# A minibinder against a Streptomyces HhH-GPD protein

The target is an HhH-GPD domain-containing protein from Streptomyces, and the sequence here may be just one domain of it. The site is a mostly helical surface near the C-terminus, where tryptophans and leucines sit among small alanines, threonines and a serine.

Target sequence: MANPWLWDAITTAILRQVVRADQARKLYRAWCRAFGTDVDGPFGELAVAPTHTEVLTLADEEFAGVGAKFHHTALHAAATHYQQHHSTWERMDAAHLVTALTGIPRIGPWTAAAAAADFTGDFSIYPHDDLSVRTWAAQIAPAHPWPDKKDKAFGPLWTGWAGTDRTALHTLTLSTLTWGSHAR

Starting binder, 69 residues: FFIIRLIMKLLKRSDGESVISIPFLEILLNIVKLFIKKDKDADDDDDKKTIKEFKKLAKIIEKFIERKQ

The binder approaches with its first two helices and the loop between them. All substitutions are in the binder, while residues numbered above 100 belong to the target. Structures and binding effects alike are a prediction model's estimates, presumably reasonable but never measured. Each step modifies the baseline, the best design up to that point.

## Both helices and the connecting loop

Step 1 is p.Ile31Leu + p.Leu34Tyr, in helix 2. Both original residues rest on target Ile140, with Ile31 also reaching Ser175 and Leu34 reaching Trp179. The variant ranks lower and is dropped. The model cannot place it reliably, so no contacts explain the loss.

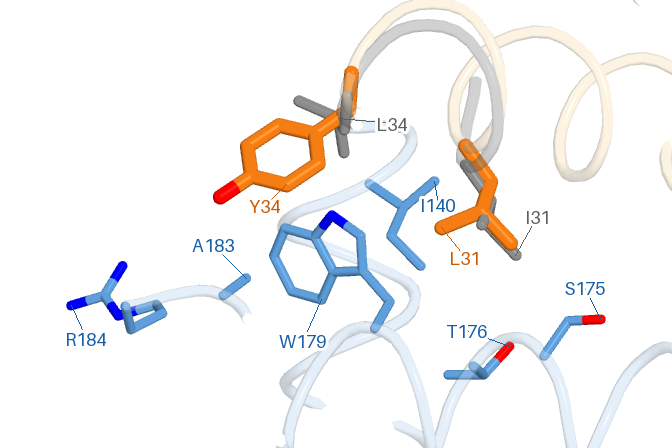
The p.Ile31Leu + p.Leu34Tyr pair near Ile140, Ser175 and Trp179, with old side chains gray, new ones orange and target residues blue. In every panel, a dashed line is a polar contact in that particular model; a bond that most other predictions lack is treated as absent in the text.

Step 2, p.Leu6Trp + p.Phe35Leu, involves both helices. Leu6 lies against Thr171 and Leu174, and Phe35 against Thr178, Trp179 and His182. Predicted affinity is lower, and the starting design remains the baseline. Again the pose is uncertain, leaving the cause open.

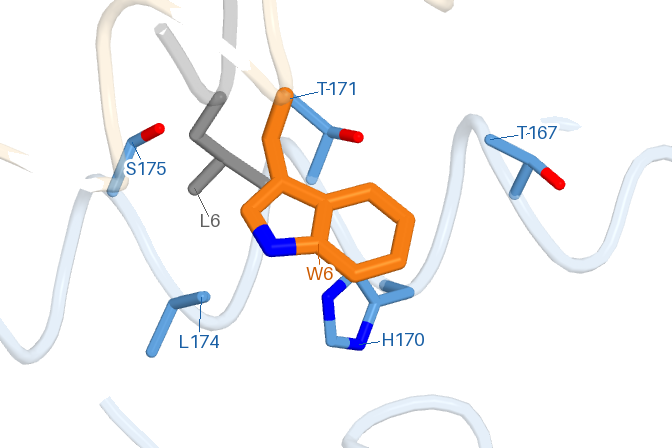
The p.Leu6Trp substitution beside target His170, Thr171 and Leu174.

In step 3, p.Leu10Phe + p.Ile20Val, the helix 1 leucine covers Thr167, Ala168 and Thr171, while the loop isoleucine has no consistent partner. This pair is predicted to improve binding and becomes the baseline. Phe10 keeps the same neighbors, and Val20 grazes Trp161, Ala162 and Ala168. Binder Ser21 now hydrogen-bonds to the Trp161 backbone, including through its own main chain. A better-seated loop may explain the gain, though neither substitution is tested alone.

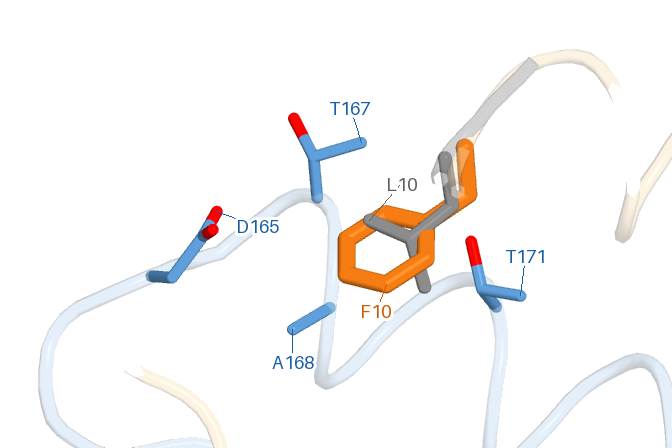
The p.Leu10Phe substitution with target Thr167, Ala168 and Thr171.

Step 4 brings p.Ser21Ala + p.Ile27Met. Ser21 makes those bonds to Trp161, and Ile27, in helix 2, touches Trp146, Trp161 and Leu172. The design ranks higher, and both substitutions are kept. Ala21 preserves the main-chain bond and leans on Trp161. Met27 retains the isoleucine's partners and adds Ala137, Ile140 and Trp158, suggesting that a long, flexible chain fills this hydrophobic pocket more completely.

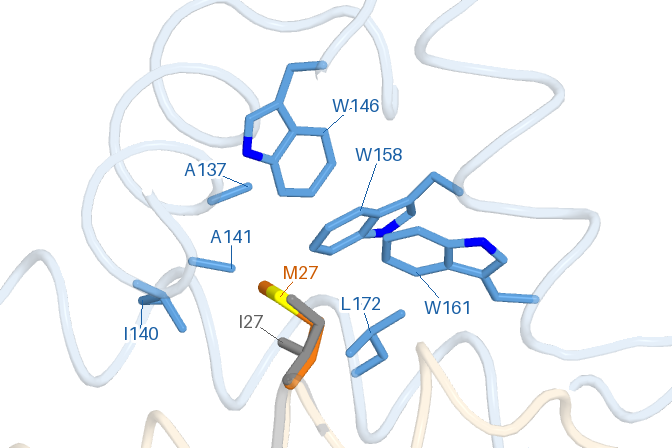
The p.Ile27Met substitution among target Ala137, Ile140, Trp146, Trp158, Trp161 and Leu172.

## Along the target helix from Thr171 to His182

Step 5 is p.Ile3Glu + p.Leu28Met. Ile3, early in helix 1, sits on Ser175 and Thr178, and Leu28, in helix 2, on Leu172. By the model, this variant is far less likely to bind. Glu3 hydrogen-bonds to Thr178 and Met28 extends to Thr171, but binder Phe10, Phe35 and Lys38 each lose a contact. The new bond may not repay the cost of partly burying a carboxylate.

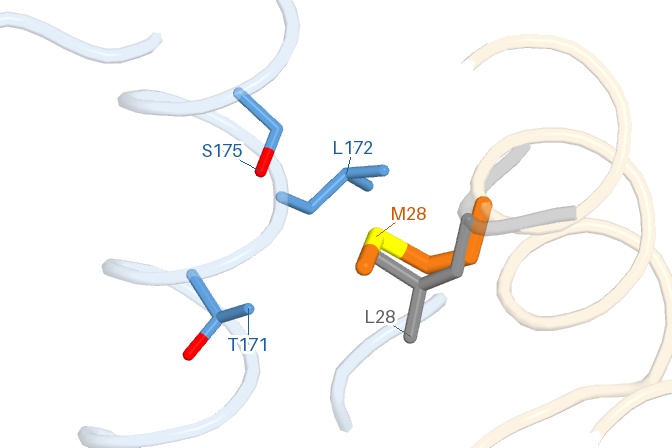
The p.Leu28Met substitution near Thr171, Leu172 and Ser175, with the old binder superposed on the new pose.

Step 6 combines p.Ile7Val + p.Leu28Gln. Ile7 only brushes Thr171 and Ser175, while Leu28 has its contact with Leu172. Predicted affinity falls sharply, so the baseline stands. Val7 just skims Thr171, and Gln28 gives up Leu172 for a hydrogen bond to Ser175. Trading hydrophobic packing for a polar contact is plausibly a poor exchange here.

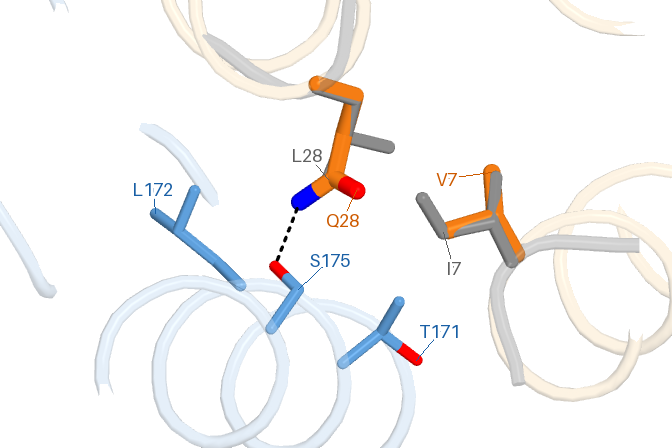
The p.Ile7Val + p.Leu28Gln pair facing target Thr171, Leu172 and Ser175.

For step 7, p.Ala21Lys + p.Phe35Tyr, the starting points are Ala21 bonded to Trp161 and Phe35 lying on Trp179 and His182. The ranking is essentially unchanged, and neither substitution is adopted. Lys21 keeps the main-chain bond, which needs no particular side chain. Tyr35 stays on Trp179 and hydrogen-bonds to His182. Both positions appear tolerant, unless opposing effects cancel.

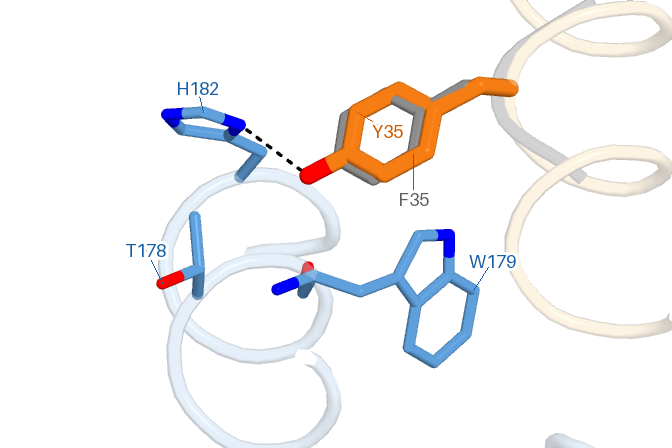
The p.Phe35Tyr substitution beside target Thr178, Trp179 and His182.

Step 8, p.Phe2Trp + p.Leu6Asn, alters helix 1. Phe2 touches the target's Met1 and Leu174, and Leu6 spans Thr171, Leu174 and Ser175. The result is far inferior by the score. Trp2 keeps Leu174 and swaps Met1 for Thr178, while Asn6 makes only glancing contact with Thr171. The polar amide probably cannot replace leucine's hydrophobic cover, though the tryptophan may share the blame.

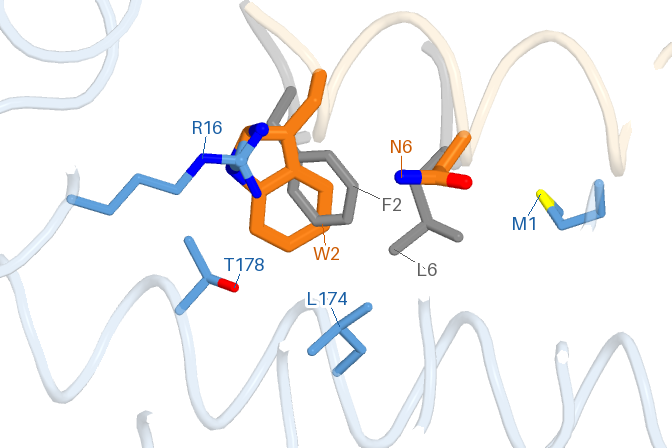
The p.Phe2Trp + p.Leu6Asn pair near target Met1, Leu174 and Thr178, with the old binder superposed on the new pose.

Step 9 introduces p.Ile3Thr + p.Leu34Glu, where Ile3 meets Ser175 and Thr178 and Leu34 meets Ile140 and Trp179. It ranks lower than the baseline. Thr3 hardly reaches its partners, and binder Leu28 loses Leu172. Glu34 keeps the leucine's neighbors, but it puts a charge beside nonpolar groups, which is probably unfavorable.

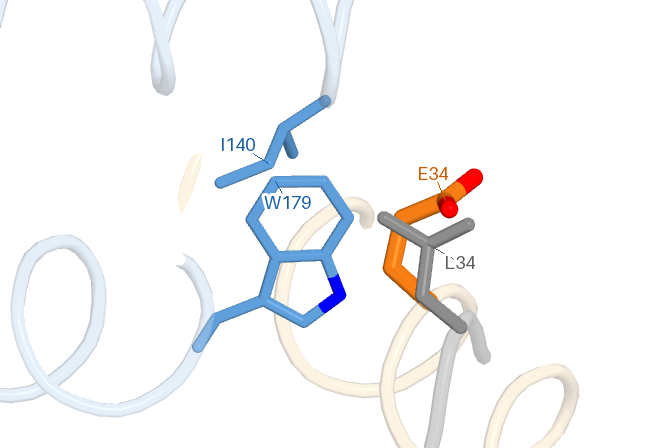
The p.Leu34Glu substitution with target Ile140 and Trp179.

## The tryptophan pocket and its flanks

Step 10 is p.Ile3Tyr + p.Met27Tyr. Ile3 rests on Ser175 and Thr178, and Met27 occupies the pocket lined by Trp146, Trp158 and Trp161. The pair is predicted to impair binding severely. Both tyrosines keep the old partners, and Tyr27 adds Ala141 and a hydrogen bond to Thr176. However, binder Leu28 loses Leu172 and Lys38 loses Trp179. A rigid ring may prop helix 2 out of position, so extra contacts need not mean a better fit.

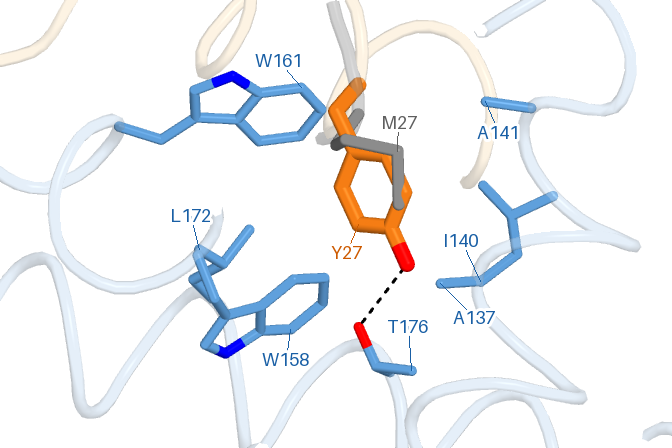
The p.Met27Tyr substitution among target Ile140, Ala141, Trp158, Trp161, Leu172 and Thr176.

In step 11, p.Phe2Trp + p.Phe24Asn, Phe2 starts against target Met1 and Leu174, and Phe24, in helix 2, against Trp161, Ala168 and Leu172. Predicted affinity is much lower. No dependable pose emerges, so the cost of putting an amide on that hydrophobic patch is only a conjecture, and Trp2 also featured in an earlier loss.

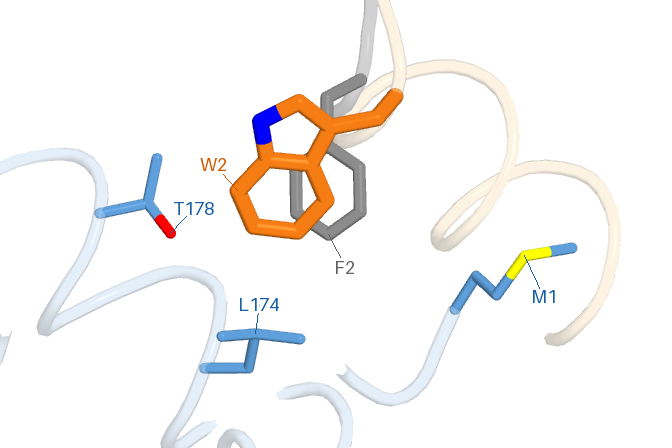
The p.Phe2Trp substitution near target Met1, Leu174 and Thr178.

Step 12 makes p.Pro23Val + p.Leu34Asp. Pro23, near the start of helix 2, touches Trp161, and Leu34 bridges Ile140 and Trp179. This design ranks far lower. Val23 still meets Trp161. Asp34 hydrogen-bonds to Trp179 but no longer reaches Ile140, and binder Met27 loses Leu172. Like glutamate, aspartate seems ill suited to this nonpolar spot, although removing the proline could also matter.

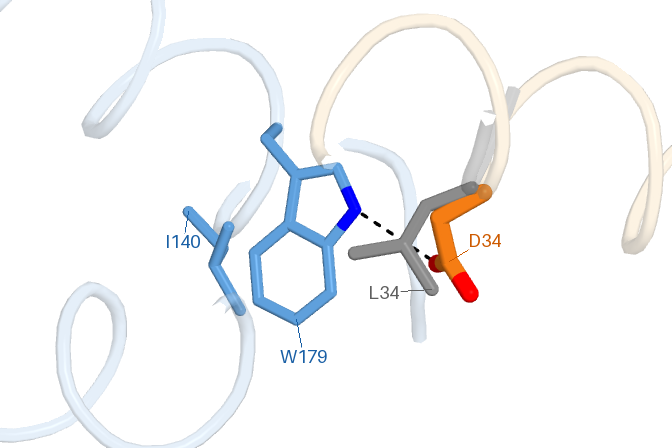
The p.Leu34Asp substitution beside target Ile140 and Trp179.

Step 13 pairs p.Val20Leu + p.Met27Val, replacing the loop residue on Ala162 and the methionine in the pocket. The model finds binding much less likely, and the step 4 design remains the baseline. Val27 reaches only Trp161 and Leu172, Leu20 has faint contact with Trp161 and Ala168, and Ala21 loses its main-chain bond. An underfilled pocket and a displaced loop could both contribute.

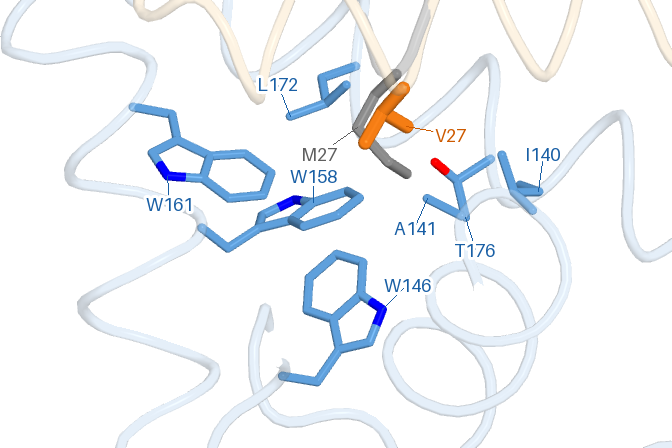
The p.Met27Val substitution among target Ile140, Trp146, Trp158, Trp161 and Leu172.

## The surfaces around Ala168 and Trp179

Step 14 is p.Phe1Ser + p.Phe24Leu. The binder's N-terminal Phe1 has no lasting target contact, while Phe24 lies on Trp161, Ala168 and Leu172. The variant is superior by the score and becomes the baseline. Ser1 also stays clear of the target. Leu24 keeps the ring's partners and adds Ala162, and binder Leu28 gains Thr171. Leucine may let helix 2 settle more snugly, though an indirect effect of Ser1 cannot be excluded.

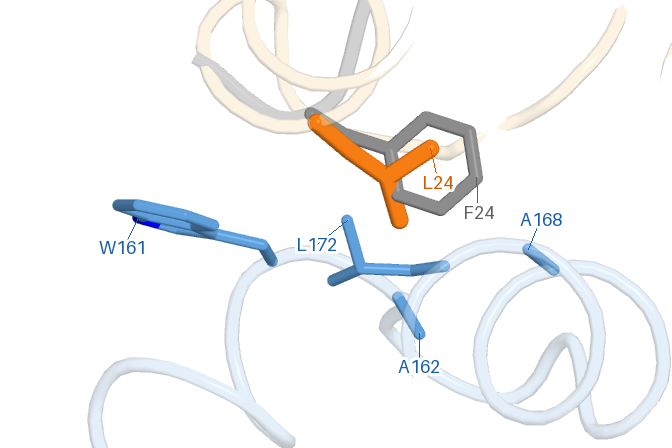
The p.Phe24Leu substitution with target Trp161, Ala162, Ala168 and Leu172.

Step 15 applies p.Phe10Thr + p.Phe35Leu. Phe10 covers Thr167, Ala168 and Thr171, and Phe35 touches Trp179 and His182. Predicted affinity is higher, and both carry forward. Thr10 leaves Ala168 but still meets both threonines, hydrogen-bonding to Thr171. Leu35 only grazes Trp179 and Ala183, while binder Ile3 and Ile31 now reach Trp179. The new bond and this repacking may both help. Leu35's presence here also casts suspicion on Trp6 in step 2, although the background differs.

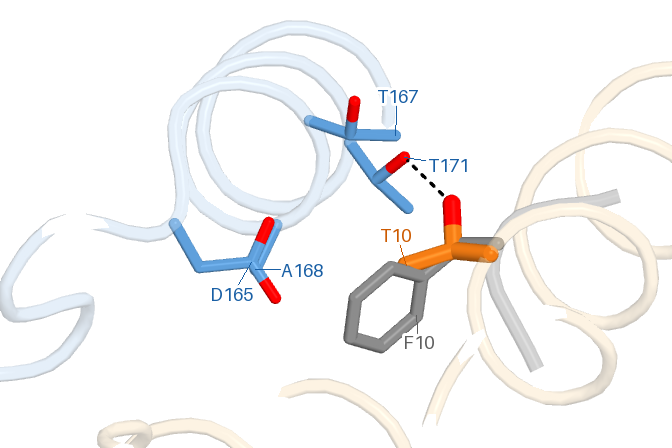
The p.Phe10Thr substitution near target Thr167, Ala168 and Thr171.

Step 16 is p.Leu6Trp + p.Leu24Val. Leu6 contacts Thr171 and Leu174, and Leu24 contacts Trp161, Ala162, Ala168 and Leu172. The design ranks much lower and is discarded. Trp6 abandons the leucine's partners for His170, Val24 loses both alanines, and binder Val20 comes away from Ala162 and Asp165. Tryptophan looks too bulky for its position, and valine too short.

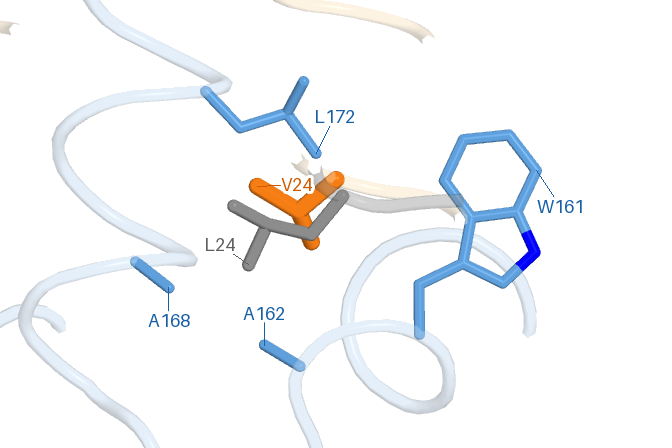
The p.Leu24Val substitution near Trp161, Ala162, Ala168 and Leu172, with the old binder superposed on the new pose.

## What the target asks of a binder

The best design comes from step 15. It ranks far higher than the start, has a confidently predicted interface, and carries p.Phe1Ser + p.Leu10Thr + p.Ile20Val + p.Ser21Ala + p.Phe24Leu + p.Ile27Met + p.Phe35Leu.

Its sequence: SFIIRLIMKTLKRSDGESVVAIPLLEMLLNIVKLLIKKDKDADDDDDKKTIKEFKKLAKIIEKFIERKQ

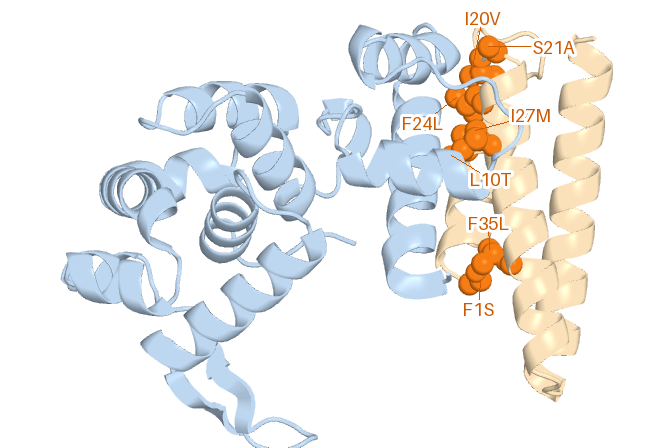
The whole final complex, with the target pale blue, the binder pale orange and side chains that differ from the start as orange spheres.

Because substitutions come in pairs, preferences at single positions remain inferences. The predictions favor a hydrophobic core on binder helix 2: flexible Met27 in the tryptophan pocket, Leu24 and Leu28 on Leu172, and Ile31 and Leu34 across Ile140 and Trp179. On helix 1, they favor keeping Phe2 and Leu6 against Leu174, and Ile3 against Thr178.

Hydrogen bonds in the best model lie around that core: Thr10 to Thr171, the Ala21 main chain to Trp161, Asn30 to the Ile140 backbone, and Lys38 to the backbone of Ala183 and Arg184. Valine appears to suit loop position 20, while positions 10, 21 and 35 accept varied side chains.

The predictions argue against acidic residues at binder positions 3 and 34, amides at 6, 24 and 28, bulky rings at 6 and 27, and short valines at 24 and 27. Within the core, close nonpolar fit appears to matter more than an added hydrogen bond.